Recognition of a cupin surface by an antibody Fv

The target, a cupin from an Acholeplasmataceae bacterium: MIENIYQDIKHLVEEEVVDEIFSSEIVKISRISSTNQTTDWFDEKWKEVAILLEGEAIIEFLDRKVEMIKGDIIKIKPHEVHRVINTSPKGLWLAIYFKDK

The starting antibody Fv: VH: DVQLQESGPSLVKPSQTLSLTCSVTGDSKAGLRVSWIRKFPGNRLEYMGYVLINGKTNYNPSLKSRISITRDTSKNQYYLDLNSVTTEDTATYYCANNGGEYWGQGTLVTVSA VL: DIVLTQSPATLSVTPGNSVSLSCRASQSIRKYLHWYQQKSHESPRLLIKYASQRASGIPSRFRGRGRGTRFRLSINSVETEDFGMYFCQQDRELPETFGGGTKLEIK

Predicted complex (target, then binder):
Amino acid sequence: MIENIYQDIKHLVEEEVVDEIFSSEIVKISRISSTNQTTDWFDEKWKEVAILLEGEAIIEFLDRKVEMIKGDIIKIKPHEVHRVINTSPKGLWLAIYFKDK
Amino acid sequence: DVQLQESGPSLVKPSQTLSLTCSVTGDSKAGLRVSWIRKFPGNRLEYMGYVLINGKTNYNPSLKSRISITRDTSKNQYYLDLNSVTTEDTATYYCANNGGEYWGQGTLVTVSA
Amino acid sequence: DIVLTQSPATLSVTPGNSVSLSCRASQSIRKYLHWYQQKSHESPRLLIKYASQRASGIPSRFRGRGRGTRFRLSINSVETEDFGMYFCQQDRELPETFGGGTKLEIK
Repeated sequence: MIENIYQDIKHLVEEEVVDEIFSSEIVKISRISSTNQTTDWFDEKWKEVAILLEGEAIIEFLDRKVEMIKGDIIKIKPHEVHRVINTSPKGLWLAIYFKDK
Repeated sequence: DVQLQESGPSLVKPSQTLSLTCSVTGDSKAGLRVSWIRKFPGNRLEYMGYVLINGKTNYNPSLKSRISITRDTSKNQYYLDLNSVTTEDTATYYCANNGGEYWGQGTLVTVSA
Repeated sequence: DIVLTQSPATLSVTPGNSVSLSCRASQSIRKYLHWYQQKSHESPRLLIKYASQRASGIPSRFRGRGRGTRFRLSINSVETEDFGMYFCQQDRELPETFGGGTKLEIK
């Protein structure tokens, strides 16, 4: 169980590492660590708030792009198709997924 | 394995409509955005426009009165129509997906009387 | 439209040597510059996206850098398979535009 978001961070060269912090029927919280890689495309059912804790990235939507630096927060609607271009050697995210009632 | 392939006529007469098809196979996410690009004699590339999986389009303003890009998601096919062509529309036409990750092989279309 | 100017138009190199290709934008495109390679009778192949991130499967001898209006593509220790055309492309503003290309040829 993660007690400090900056402790025991692992980085893999070819994929993000997803560590579950909390999970319930209505909320999921994950820590995500990355290297300089591009994710696959996401189409998530849950609303998402993602916070970039370390590093730099671009969030590609189908027809728009959002640059992110340390401390930036992005809100992603359900089924808003996107992918992450991680542009720094190392990155760290806090992702919060939740249902609307 | 994602593949894109252009098909259509190689010869079109002036004033006619150039119609091409891009067939997309492989990953279910290969067709999220499909773009059309053409290469003129002399190696000049021109971005023509795109269509998104949700049907939204964006066209190069230089072509906007003549171009239509459409799709049939059940067939995974994407269509380019370019109206009122002239010899200046002679080019190799490509389709590409998702910001250029994969390109078709290209098809040469000659506009000639 | 944003104009991309590539230089030199032709670059002759002996295999094993390193080269650097330039792309200059008519206004800032931040890091929204992408590099393509096109060999004779082939489709364009994405090399570098967002100025510096190599596309999947691209050898590490290809490196991109730059931001704003000035960008470079470096090829360390050019191999015989690297000869062909190189294009830069921007998608900061619509319409997306391409540079005129640099031909990399054997010396």

The site combined target strands carrying Ile58, Glu60, Lys65, Glu67, Arg83 and Ile85 with loops carrying Asn36, Thr38, Trp41, Leu62 and Asp63. Numbering runs sequentially along each chain. Binder residues are marked heavy or light, and all others are the target's. Every structure and outcome here came from prediction rather than experiment. Each mutant was compared with the working design, the best found up to then.

The first mutant changed light Lys31 to Ala and light Lys49 to Ala. The former lysine had rested on Ile58, and the latter had hydrogen-bonded to Thr38 near the like-charged Arg83. The pair can be thought of as neutral for predicted binding. Neither alanine held a steady contact, suggesting that the lysines together had contributed little. The starting design was retained.

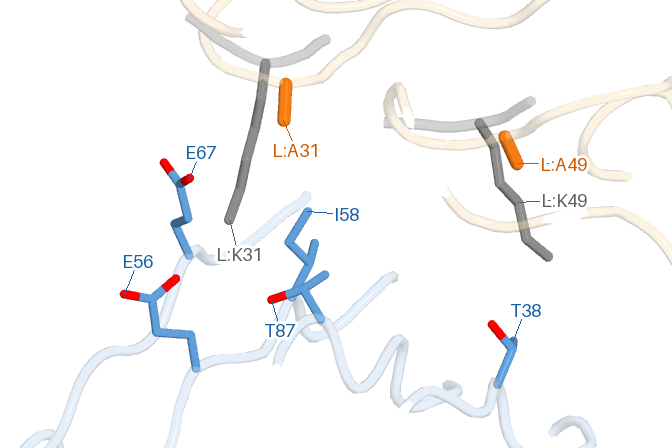
Light Lys31 to Ala and light Lys49 to Ala near Thr38 and Ile58, with old side chains gray, new ones orange and target residues blue. In every panel, a dashed line is a polar contact in that particular model; only those that persist from model to model count as bonds in the text.

Heavy Arg33 to Tyr came with heavy Leu52 to Val and light Asp91 to Gly. The arginine had hydrogen-bonded to the Leu62 backbone, the leucine had lain against Leu62 and Asp63, and the aspartate had paired with Lys65. Put simply, the mutant was predicted to hold far less tightly. It found no reliable placement, so no single edit could be blamed.

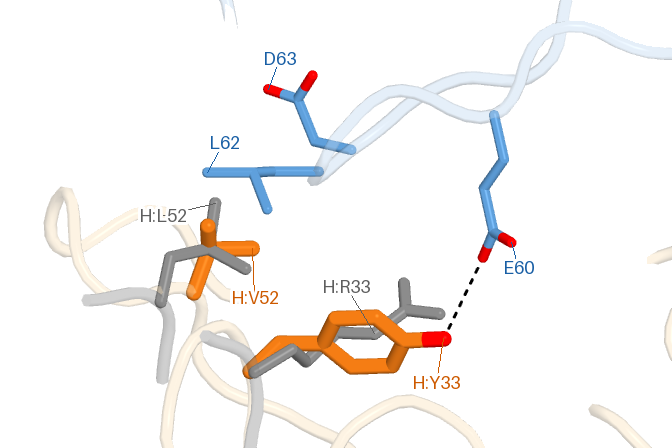
Heavy Leu52 to Val and heavy Arg33 to Tyr near Glu60, Leu62 and Asp63.

Heavy Glu101 to Asp shortened a salt-bridge partner of Arg83, while light Tyr32 to Asn replaced a ring that lay on Lys65 and Glu67 and hydrogen-bonded to the latter. The computed verdict was weaker binding. The aspartate only grazed Arg83 and the asparagine only grazed Ile58, so both probably lacked reach.

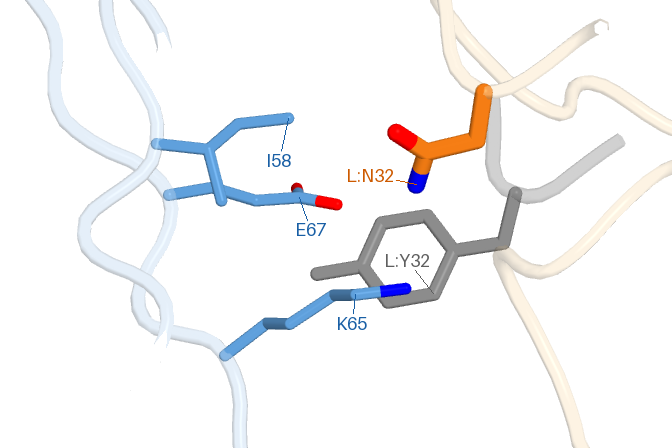
Light Tyr32 to Asn near Ile58, Lys65 and Glu67.

Heavy Leu52 to Phe, beside Leu62 and Asp63, accompanied light Tyr50 to Ser. This CDR-L2 tyrosine had covered Ile58, Lys65 and Ile85 and hydrogen-bonded to Glu60 and Lys65. All told, predicted binding was far weaker, and no dependable pose emerged. Crowding by phenylalanine or a gap left by serine could have been responsible.

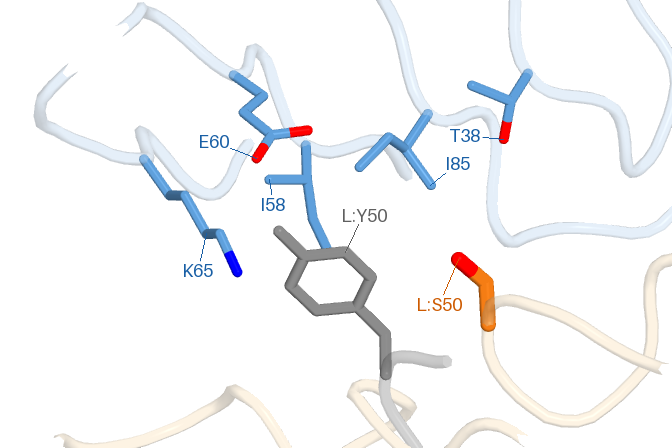
Light Tyr50 to Ser near Ile58, Glu60, Lys65 and Ile85.

The same positions, with the same original contacts, then took heavy Leu52 to Ile and light Tyr50 to His. Modelled binding was better, and this mutant became the working design. Isoleucine preserved the leucine's contacts, while histidine lay against Ile85 alone. Light Tyr32 gained Ile58, light Ser52 hydrogen-bonded to Asn36, and close like-charge pairings with Asp40 and Arg83 disappeared. The smaller ring may have let its neighbours settle more comfortably.

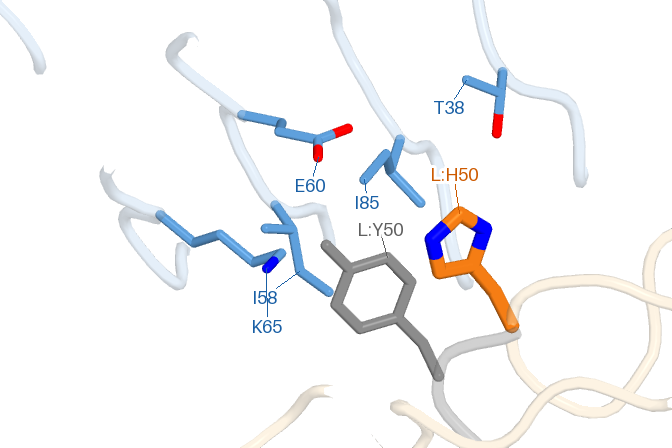
Light Tyr50 to His near Ile58, Glu60, Lys65 and Ile85.

Next came heavy Arg33 to Tyr, heavy Asn98 to Met and light His50 to Thr. The arginine had by now paired with Glu60, the asparagine had touched Trp41 and made a backbone hydrogen bond with Arg83, and the histidine had met Ile85. The edits seemed to hurt predicted binding badly. Threonine kept Ile85 and methionine spread across Trp41, Glu60 and Leu62, but tyrosine scarcely reached Leu62. Added packing apparently could not replace the lost polar bonds.

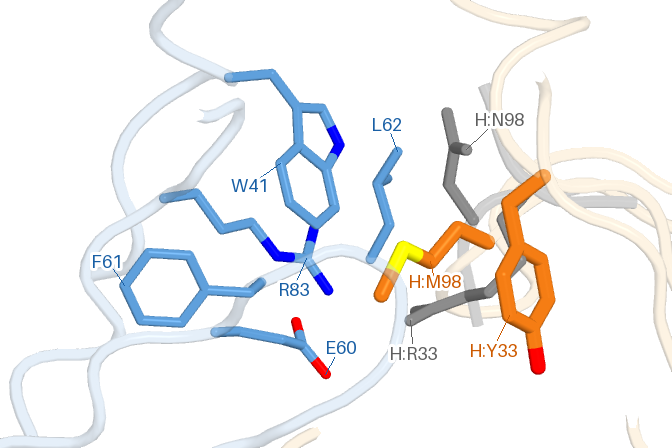
Heavy Asn98 to Met and heavy Arg33 to Tyr near Trp41, Glu60, Leu62 and Arg83.

Another mutant combined heavy Leu32 to Tyr, heavy Asn54 to Asp and light Lys31 to Gln. The leucine had sat on Trp41 and Val81, the asparagine had no steady partner, and the lysine had brushed Thr87. The set was a predicted upgrade and became the working design. Tyrosine spanned Trp41, Leu62 and Val81, glutamine lay on Ile58 and Thr87, and aspartate remained unengaged. Fuller coverage of these largely nonpolar patches was the likely benefit.

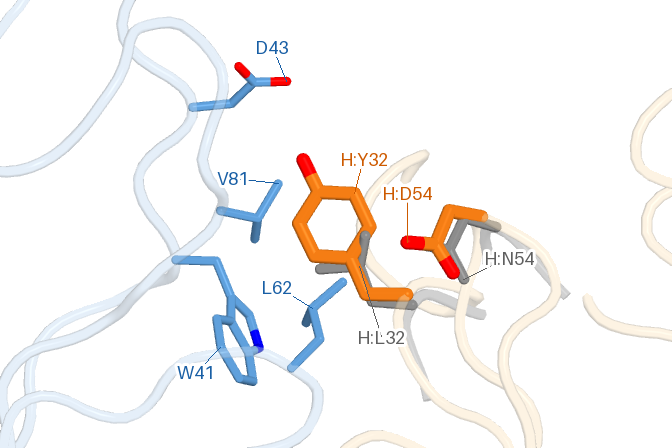
Heavy Leu32 to Tyr and heavy Asn54 to Asp, with Trp41, Leu62 and Val81.

Heavy Asn98 to Val, at Trp41 and Arg83, was paired with light Tyr32 to Phe, which removed the hydroxyl bonded to Glu67. In short, the mutant was expected to stick less tightly. Valine kept only Trp41, phenylalanine kept Ile58 and Lys65, and heavy Arg33 lost its bridge to Glu60. A disturbed polar network around Glu60 and Arg83 may have been the cost.

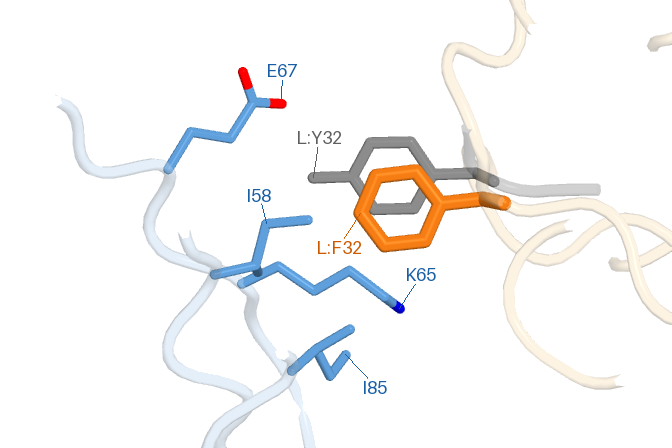
Light Tyr32 to Phe near Ile58, Lys65 and Glu67.

Heavy Tyr50 to Lys replaced a ring resting on Asp63, and light Asp91 to Ser replaced the CDR-L3 salt-bridge partner of Lys65. The prediction was strongly destabilizing for binding, with no trustworthy pose. Serine cannot balance a lysine's charge, which was one plausible cause.

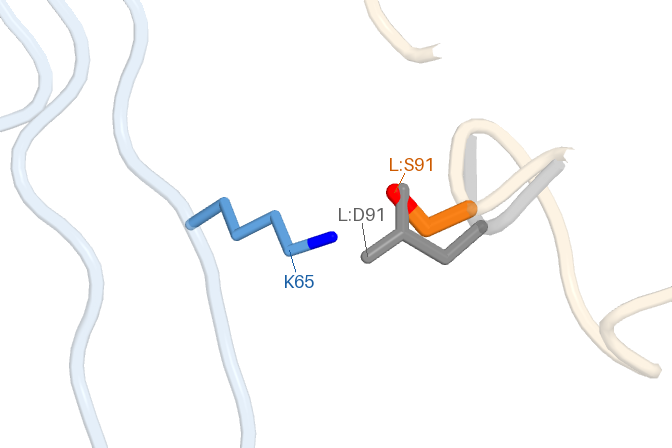
Light Asp91 to Ser near Lys65, overlaid on the earlier design's pose.

Light Arg30 to Lys and light Tyr32 to Ile altered two CDR-L1 partners of Glu67, one salt-bridged and one hydrogen-bonded. Overall, computed binding was about the same, and the working design stood. Lysine kept the bridge, while isoleucine touched Ile58 and Lys65 only. The tyrosine's hydrogen bond therefore appeared dispensable here.

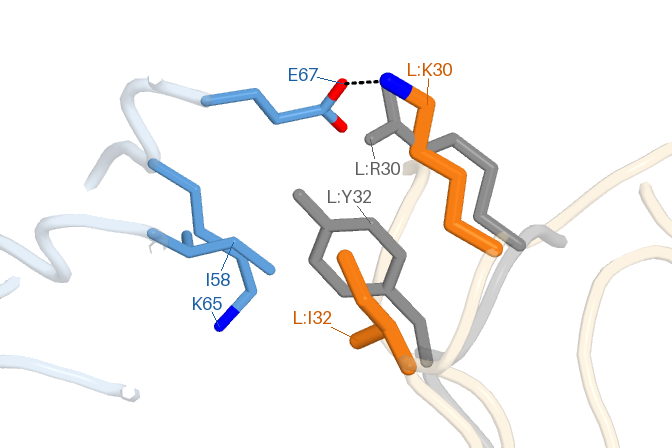
Light Tyr32 to Ile and light Arg30 to Lys near Ile58, Lys65 and Glu67.

Heavy Lys29 to Phe came with light Gln31 to Leu and light Arg92 to His. The lysine had bound Asp40 and the Trp41 backbone, the glutamine had touched Ile58 and Thr87, and the arginine had paired with Glu67. Predicted binding fell far below that of the working design. Phenylalanine lay on Trp41 and Asp43, leucine kept only Thr87, and histidine had no steady partner. Leaving acidic groups less well compensated probably mattered.

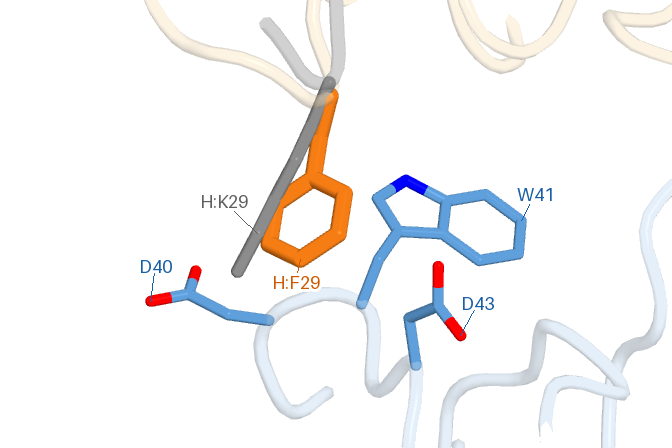
Heavy Lys29 to Phe near Asp40, Trp41 and Asp43.

Heavy Tyr50 to His, heavy Asn98 to Leu and light Tyr32 to Glu replaced residues facing, respectively, Asp63, the Trp41 and Arg83 pair, and Ile58, Lys65 and Glu67. The combination appeared to harm modelled binding. Glutamate paired with Lys65, but histidine disengaged and leucine kept only Trp41. Heavy Arg33 and heavy Glu101 lost their bridges to Glu60 and Arg83, which likely outweighed the new ion pair.

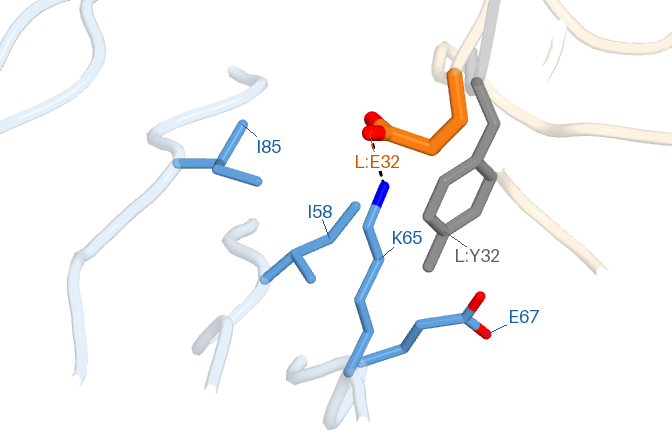
Light Tyr32 to Glu near Ile58, Lys65 and Glu67.

Heavy Asn98 to Ser, again at Trp41 and Arg83, joined light Ser52 to Phe and light Gln53 to Ala. Both light residues had hydrogen-bonded to Asn36, and the glutamine also to Thr38 and the Asn86 backbone. This amounted to a large predicted downgrade. The new serine bonded to Trp41 without holding Arg83, while phenylalanine and alanine made only glancing contact. Neither of those side chains could plausibly sustain the polar network at Asn36.

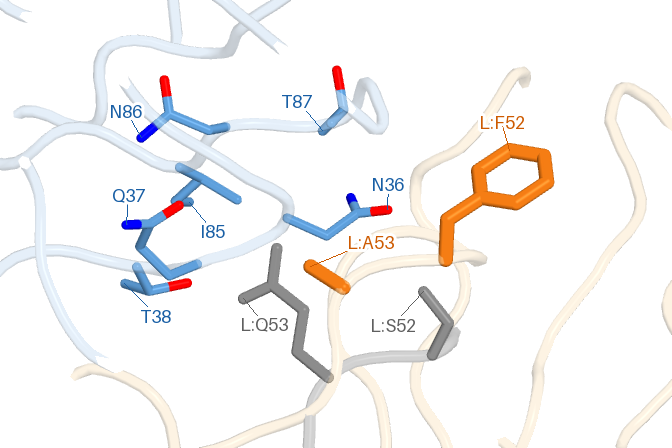
Light Gln53 to Ala and light Ser52 to Phe near Asn36, Thr38 and Asn86.

Light Ser52 to Ala, light Asp91 to His and light Arg92 to Thr replaced partners of Asn36, Lys65 and Glu67, respectively. Put plainly, the expected grip was far looser, and no convincing pose formed. Removing adjacent salt bridges may have unseated CDR-L3.

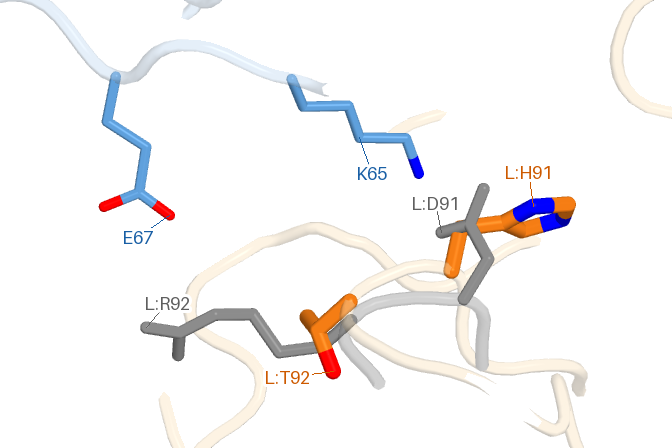
Light Asp91 to His and light Arg92 to Thr near Lys65 and Glu67, overlaid on the earlier design's pose.

Heavy Lys56 to Gly and light Arg30 to Tyr removed salt bridges to Asp63 and Glu67, while light Ser52 to Asn changed a partner of Asn36. The computed verdict was stronger binding, and the edits were kept. Glycine made no steady contact and asparagine still bonded to Asn36. Tyrosine lay across Ile58, Glu67 and Thr87 and hydrogen-bonded to Glu56 and Thr87. That broad fit probably repaid the lost bridges, especially as light Arg92 still paired with Glu67.

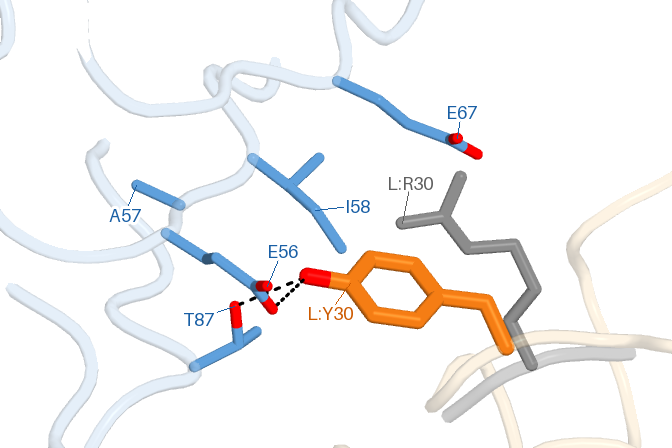
Light Arg30 to Tyr near Glu56, Ile58, Glu67 and Thr87.

This mutant was the best overall, with a confidently modelled interface and predicted binding far better than at the start. It carried heavy Tyr32, Ile52, Asp54 and Gly56, and light Tyr30, Gln31, His50 and Asn52.

Its sequence: VH: DVQLQESGPSLVKPSQTLSLTCSVTGDSKAGYRVSWIRKFPGNRLEYMGYVIIDGGTNYNPSLKSRISITRDTSKNQYYLDLNSVTTEDTATYYCANNGGEYWGQGTLVTVSA VL: DIVLTQSPATLSVTPGNSVSLSCRASQSIYQYLHWYQQKSHESPRLLIKHANQRASGIPSRFRGRGRGTRFRLSINSVETEDFGMYFCQQDRELPETFGGGTKLEIK

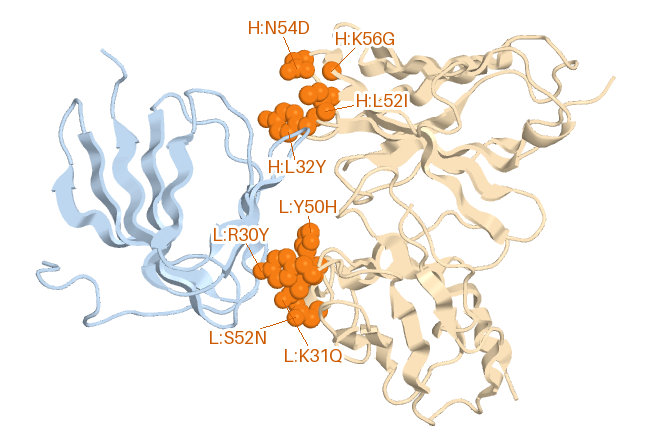
The final complex, with the target pale blue, the binder pale orange and side chains differing from the start as orange spheres.

Because edits always came in groups, individual preferences remained inferences. The predictions favored tyrosine at heavy 32 over Trp41, Leu62 and Val81, and at light 30 between Glu56, Ile58 and Thr87. They also favored isoleucine at heavy 52 against Leu62, histidine at light 50 against Ile85, and a bulky, uncharged residue at light 32.

Around this packing, they favored complementary charges: heavy Lys29 for Asp40, heavy Arg33 for Glu60, heavy Glu101 for Arg83, light Asp91 for Lys65 and light Arg92 for Glu67. Hydrogen-bonding side chains suited light 52 and 53, facing Asn36 and Thr38, and asparagine suited heavy 98. The changes to avoid were replacing heavy Asn98, which always accompanied weaker predicted binding, and removing the charge at light 91, which always accompanied loss of a reliable pose.